# Single-residue variants of a minibinder designed against a Glomeromycetes thioredoxin-dependent peroxiredoxin

Target, a thioredoxin-dependent peroxiredoxin from Glomeromycetes: MSTPKIKVGDCIPDNIYFGVFNEGDEQPHKITSGEVFKGKKVVLFGIPGAYTSICSSKHLPQFVDKSEELKAKGVDKIACTAVNDPYVLREWAASHNTGNKILMLGDGEAAFHGRLGLLQKLPFAGERGLRFSMYVDDGIVKVLNIEEPGPTSYKISGPEHMLKDLSNLGL

Starting design, a 67-residue minibinder: GLSVEEEIEYYRDMKRGYMRAYRRAYDRAPGVVNAPARFVGTMSDAEFYRYQEEQNERIAEEIRRAA

The site on the target consisted mostly of loops. It included a stretch around Tyr51 and Thr52, a largely nonpolar segment from Leu122 to Ala125, and Pro151 and Thr152. Asn84 and Asp85 led into a helix bearing Tyr87, Val88, Arg90 and Glu91, and a strand contributed Arg128. The binder covered this surface with its first helix, the loop after it, part of its third helix and its N-terminus.

All structures and binding outcomes here were computed, and none was measured in an assay. Each variant carried one swap in the binder and was compared with the template, meaning the best design up to that point.

## 1. A25V

With A25V, the complex was predicted to form far less readily than with the starting design. Binder Ala25, in the first helix, had only grazed target Tyr87, Arg90 and Glu91. The variant could not be placed on the target with confidence, so its contacts were unknown. Valine branches close to the backbone and is less favorable in helices than alanine, and it may have been too bulky here. The swap was dropped.

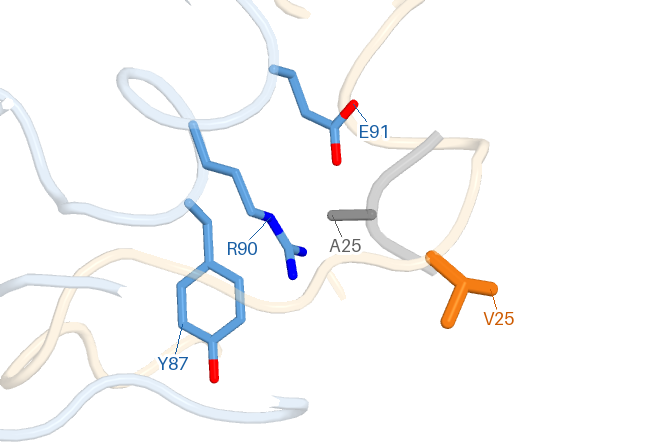
Close-up of A25V, overlaid on the template's pose, near target Tyr87, Arg90 and Glu91, with the old side chain in gray, the new one in orange and target residues in blue. Here and below, any dashes link polar atoms that lie close in one sampled model; a bond that most other predictions lack is treated as absent in the text.

## 2. I59K

When I59K was introduced, predicted binding was greatly weakened. Binder Ile59, in the third helix, had rested against target Phe124. Lysine kept that contact, and binder Glu7 also reached the ring. However, binder Tyr10 lost its packing against target Ser53 and Thr152 and its hydrogen bond to the backbone of Pro151. A charged side chain beside the nonpolar ring may have shifted the binder enough to loosen Tyr10. Isoleucine was retained.

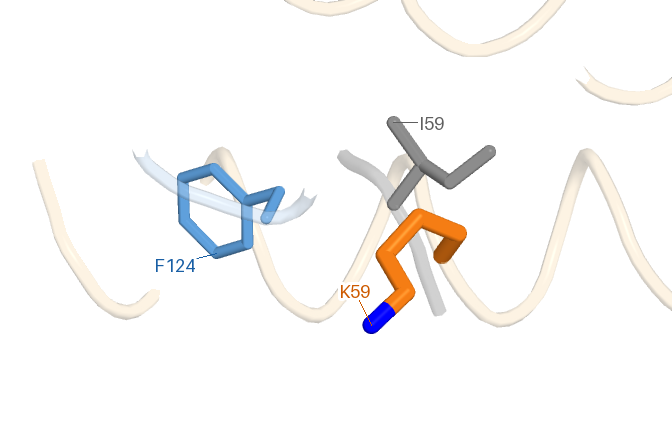
Close-up of I59K with target Phe124.

## 3. G17D

G17D produced much weaker predicted binding. Binder Gly17, in the first helix, had made only marginal contact with target Tyr51, and the variant yielded no reliable bound structure. Having no side chain, glycine plausibly let the helix lie close to the aromatic ring. Aspartate would add both volume and a charge that is costly to shield from water. The template was unchanged.

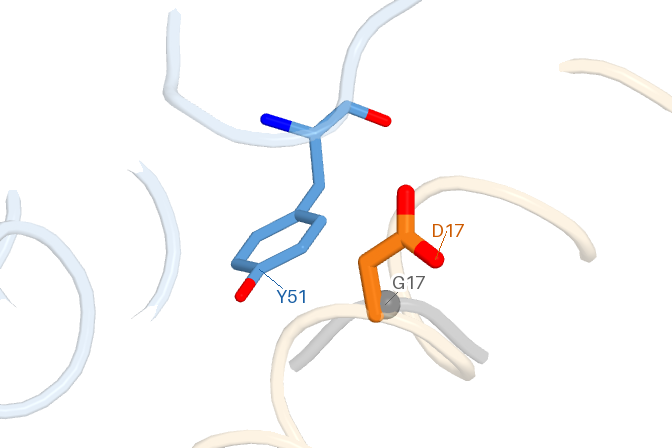
Close-up of G17D, overlaid on the template's pose, with target Tyr51.

## 4. Y11V

The modelled interface for Y11V was far poorer than that of the template. Binder Tyr11, in the first helix, had lain against target Phe124 and Ala125. With valine, the binding mode became uncertain. A tyrosine ring offers a broad surface to such a nonpolar loop, and valine, although hydrophobic, was probably too short to replace it. Tyrosine stayed.

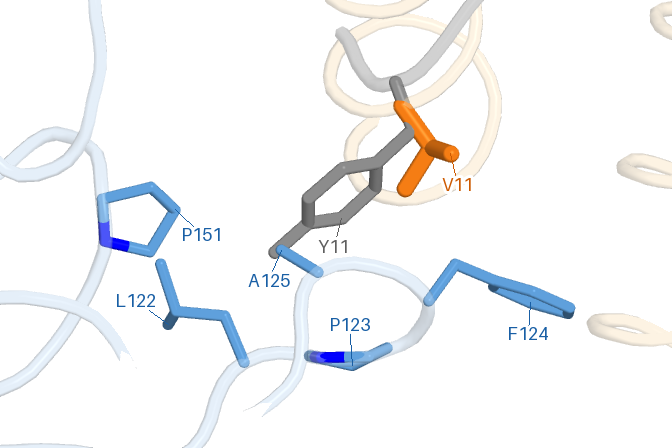
Close-up of Y11V with target Leu122, Pro123, Phe124, Ala125 and Pro151.

## 5. V32I

A binder carrying V32I was expected to form the complex far less readily. Binder Val32, in the loop after the first helix, had packed against target Glu26 and made a backbone hydrogen bond to target Tyr87. No dependable arrangement emerged for the variant. Isoleucine adds just one carbon and has the same backbone groups, so the known contacts did not explain so large an effect. The swap was set aside.

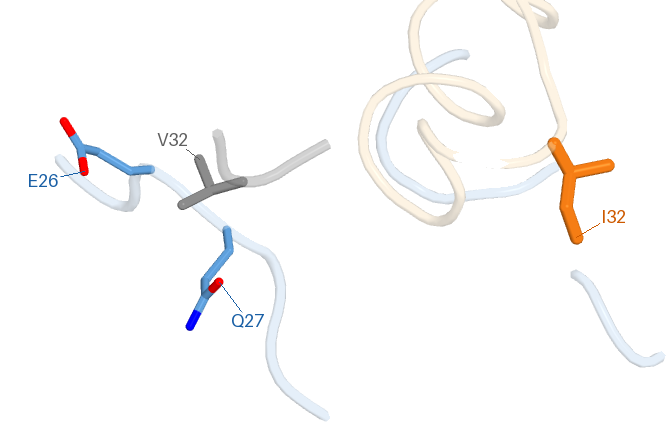
Close-up of V32I, overlaid on the template's pose, with target Glu26 and Gln27.

## 6. R28W

Introducing R28W sharply weakened computed binding. Binder Arg28, in the first helix, had packed against target Arg90 and Glu91, forming a salt bridge with the glutamate despite the like charge of Arg90 nearby. The variant's position on the target was unresolved. Tryptophan cannot form a salt bridge, and its rigid rings probably suited this charged surface poorly. Arginine was kept.

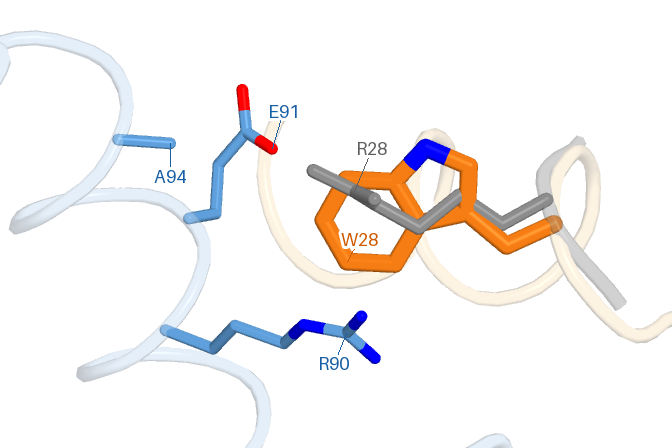
Close-up of R28W with target Arg90, Glu91 and Ala94.

## 7. A25S

The predicted result of A25S was tighter binding. Where binder Ala25 had merely brushed the target helix, serine packed against target Tyr87. Elsewhere, binder Met14 gained a contact with target Phe124, while binder Arg28 ceased to pack against target Arg90. Together with A25V, this suggested room for a small, unbranched addition but not for a branched, nonpolar one. The hydroxyl may have suited the polar surroundings, although no hydrogen bond to the target was seen. This variant became the template.

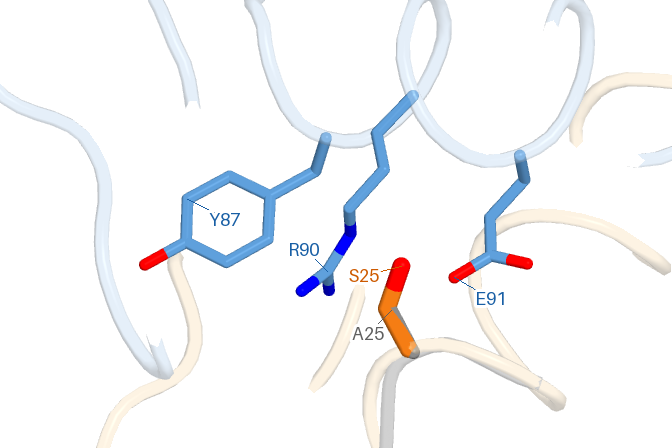
Close-up of A25S with target Tyr87, Arg90 and Glu91.

## 8. V33E

For V33E, the computed interface was much worse than that of the new template. Binder Val33, in the loop, had touched target Tyr87 only lightly in that template, and the variant lacked a trustworthy bound model. Losing so faint a contact seemed insufficient as an explanation. Glutamate may instead have altered the loop's shape or placed an unpaired charge beside the ring. Valine remained.

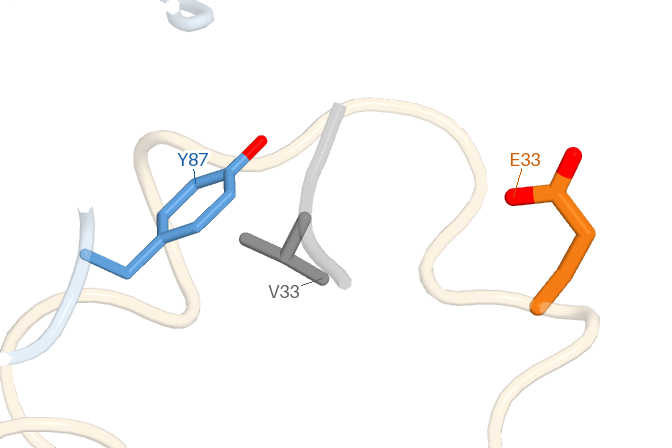
Close-up of V33E, overlaid on the template's pose, with target Tyr87.

## 9. L2Y

After the L2Y swap, the complex was predicted to assemble much less readily. Binder Leu2, in the N-terminal loop, had packed against target Thr152. The variant did not settle into a convincing position on the target. The longer, stiffer tyrosine may have fitted poorly where leucine sat, although one peripheral contact hardly accounted for the size of the loss. The swap was not carried forward.

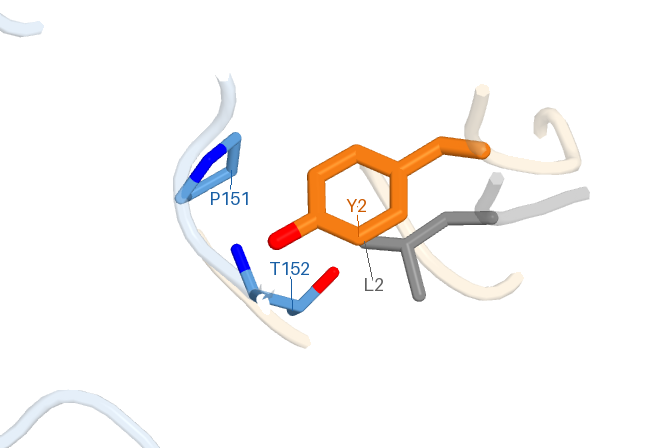
Close-up of L2Y with target Pro151 and Thr152.

## 10. Q55E

When Q55E was made in the template, modelled binding was severely weakened. Binder Gln55, in the third helix, had no persistent contact with the target, and the variant's placement was unreliable. The contacts therefore offered no explanation. Glutamate is almost the same shape as glutamine, so its charge, or the loss of a hydrogen bond donor, may have disturbed the binder itself. Glutamine was retained.

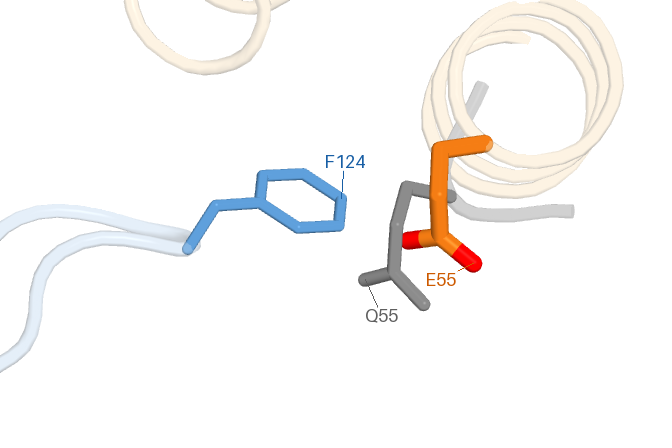
Close-up of Q55E with target Phe124.

## 11. Y18E

Y18E gave tighter predicted binding. Binder Tyr18, in the first helix, had packed against target Tyr51 and Val88 and formed hydrogen bonds with Asn84, Arg128 and the backbone of Ala50. Glutamate exchanged all of these for a salt bridge with target Arg128. Pairing the arginine with an opposite charge apparently outweighed the lost contacts, and the smaller side chain may also have eased crowding. A well-connected residue was thus not necessarily the best one for its position. The variant, carrying A25S+Y18E, became the template.

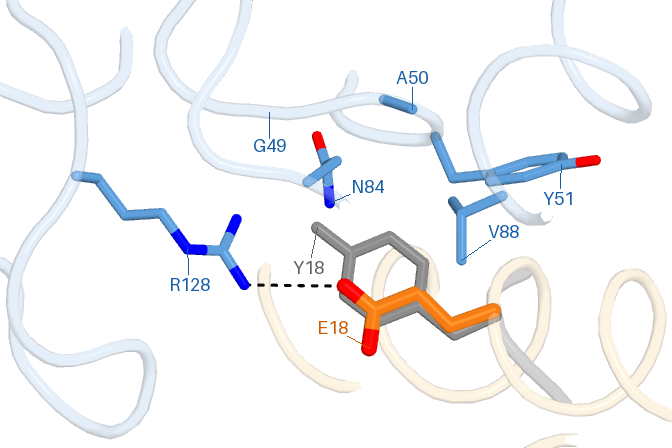
Close-up of Y18E with target Gly49, Ala50, Tyr51, Asn84, Val88 and Arg128.

## 12. R58Q

The predicted interface for R58Q was about as good as that of the template. Binder Arg58, in the third helix, had leaned on target Phe124, and glutamine did the same. The contact seemed to depend on the aliphatic stem that both side chains possess, with little need for a positive charge. As there was no clear gain, arginine stayed.

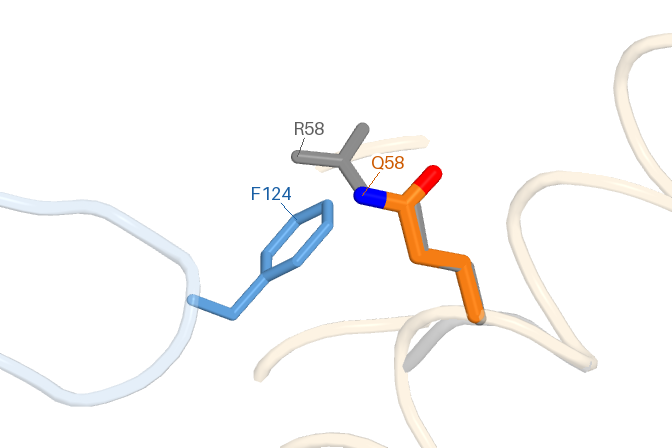
Close-up of R58Q with target Phe124.

## 13. Y22F

With Y22F, the complex was expected to form less readily. Binder Tyr22, in the first helix, had packed against target Asp85 and Val88 and made a hydrogen bond to Asp85. Phenylalanine preserved the packing but lacked the hydroxyl needed for that bond. Binder Ala21 gained a contact with target Val88, and binder Val33 lost the one it had with target Tyr87. The missing hydrogen bond was the likeliest cause, since a carboxylate covered by a ring benefits from a polar partner. The swap was dropped.

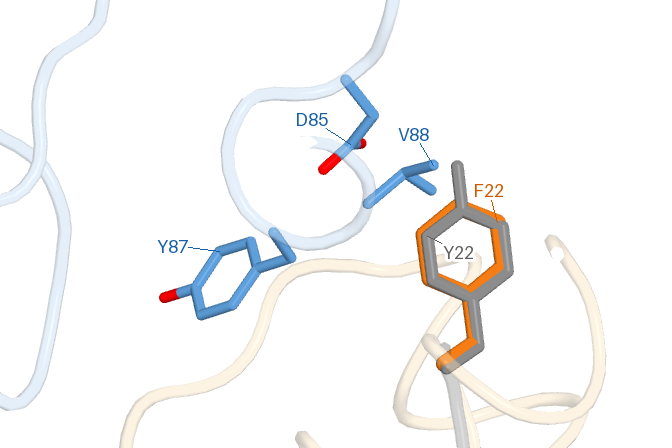
Close-up of Y22F with target Asp85, Tyr87 and Val88.

## 14. R28M

Introducing R28M weakened predicted binding. In this template, binder Arg28 packed against both target Arg90 and Glu91 and kept its salt bridge with Glu91. Methionine scarcely reached either residue, and binder Val33 no longer packed against target Tyr87. Like tryptophan earlier, methionine removed both the repulsion from Arg90 and the attraction to Glu91. Both results suggested that the salt bridge was worth more than the repulsion cost. The template was unchanged.

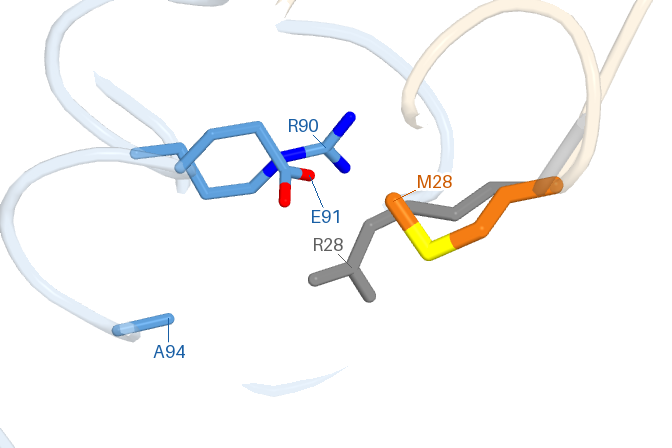
Close-up of R28M with target Arg90, Glu91 and Ala94.

## 15. N34V

N34V led to far weaker computed binding. Binder Asn34, in the loop, had hydrogen-bonded to target Asp85 and packed against target Tyr87. Valine could not make that bond and only skimmed the tyrosine. The backbone hydrogen bond from binder Val32 to target Tyr87 also disappeared, and a new contact between binder Glu62 and target Phe124 did not compensate. The asparagine probably held the loop in position, so that replacing it affected a neighbor as well. Asparagine was kept.

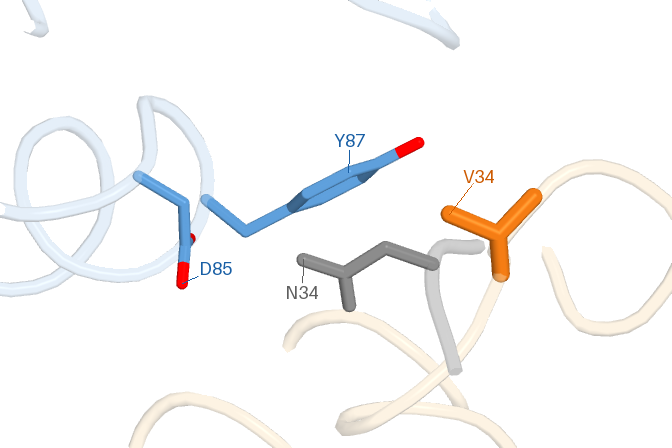
Close-up of N34V with target Asp85 and Tyr87.

## 16. I63Y

The modelled interface for I63Y fell far below that of the template. Binder Ile63, in the third helix, had packed against target Pro123, whereas tyrosine lay against target Phe124. Binder Met14 and Arg58 lost their contacts with that phenylalanine, while binder Glu62 gained one and binder Tyr11 reached target Leu122. The larger ring appeared to have rearranged the packing around this loop at a net cost. Isoleucine remained.

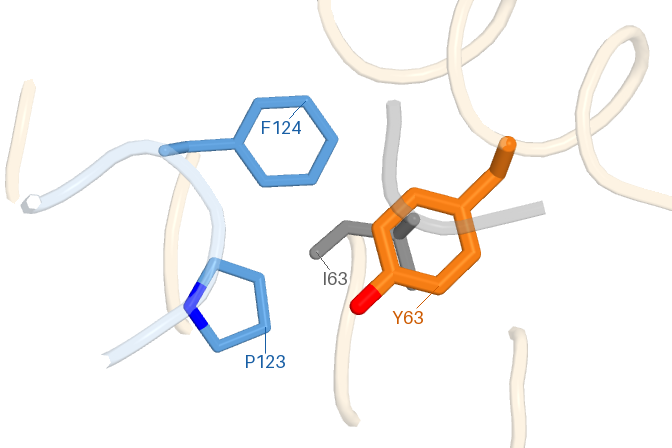
Close-up of I63Y with target Pro123 and Phe124.

The best design overall carried A25S+Y18E. It had a confidently modelled interface and was predicted to bind far better than the starting design.

Final design: GLSVEEEIEYYRDMKRGEMRAYRRSYDRAPGVVNAPARFVGTMSDAEFYRYQEEQNERIAEEIRRAA

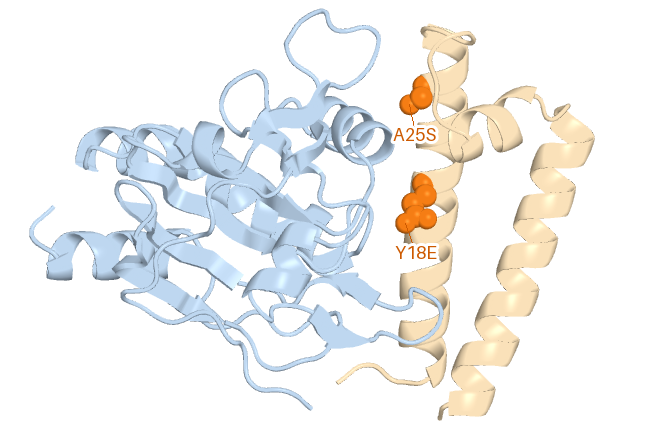
The whole final complex, with the target in pale blue, the binder in pale orange and the side chains changed by A25S+Y18E as orange spheres.

The predictions favored a binder that combined nonpolar packing with specific polar partners. Around target Pro123, Phe124 and Ala125, they favored an aromatic ring at binder position 11 and isoleucine at 59 and 63, while position 58 accepted arginine or glutamine. Binder Tyr10 and Met14 also carried the interface, the former against target Thr52, Ser53, Pro151 and Thr152 and the latter against Thr52, Phe124 and Ala125, although neither was varied.

Among the polar contacts, the models preferred glutamate at binder position 18 for target Arg128, arginine at 28 for target Glu91, and the hydrogen bond donors of binder Tyr22 and Asn34 for target Asp85. Small residues fared best where the first helix approached the target's tyrosines, with glycine at 17 beside Tyr51 and serine at 25 beside Tyr87.

The predictions argued against removing those polar partners, shortening binder Tyr11, or putting tyrosine at binder positions 2 or 63. New charges at binder positions 17, 33, 55 and 59 were all disfavored, and the one added charge predicted to help had an opposite charge to pair with on the target. The binder loop from Val32 to Asn34 tolerated none of the swaps tried, even the conservative V32I.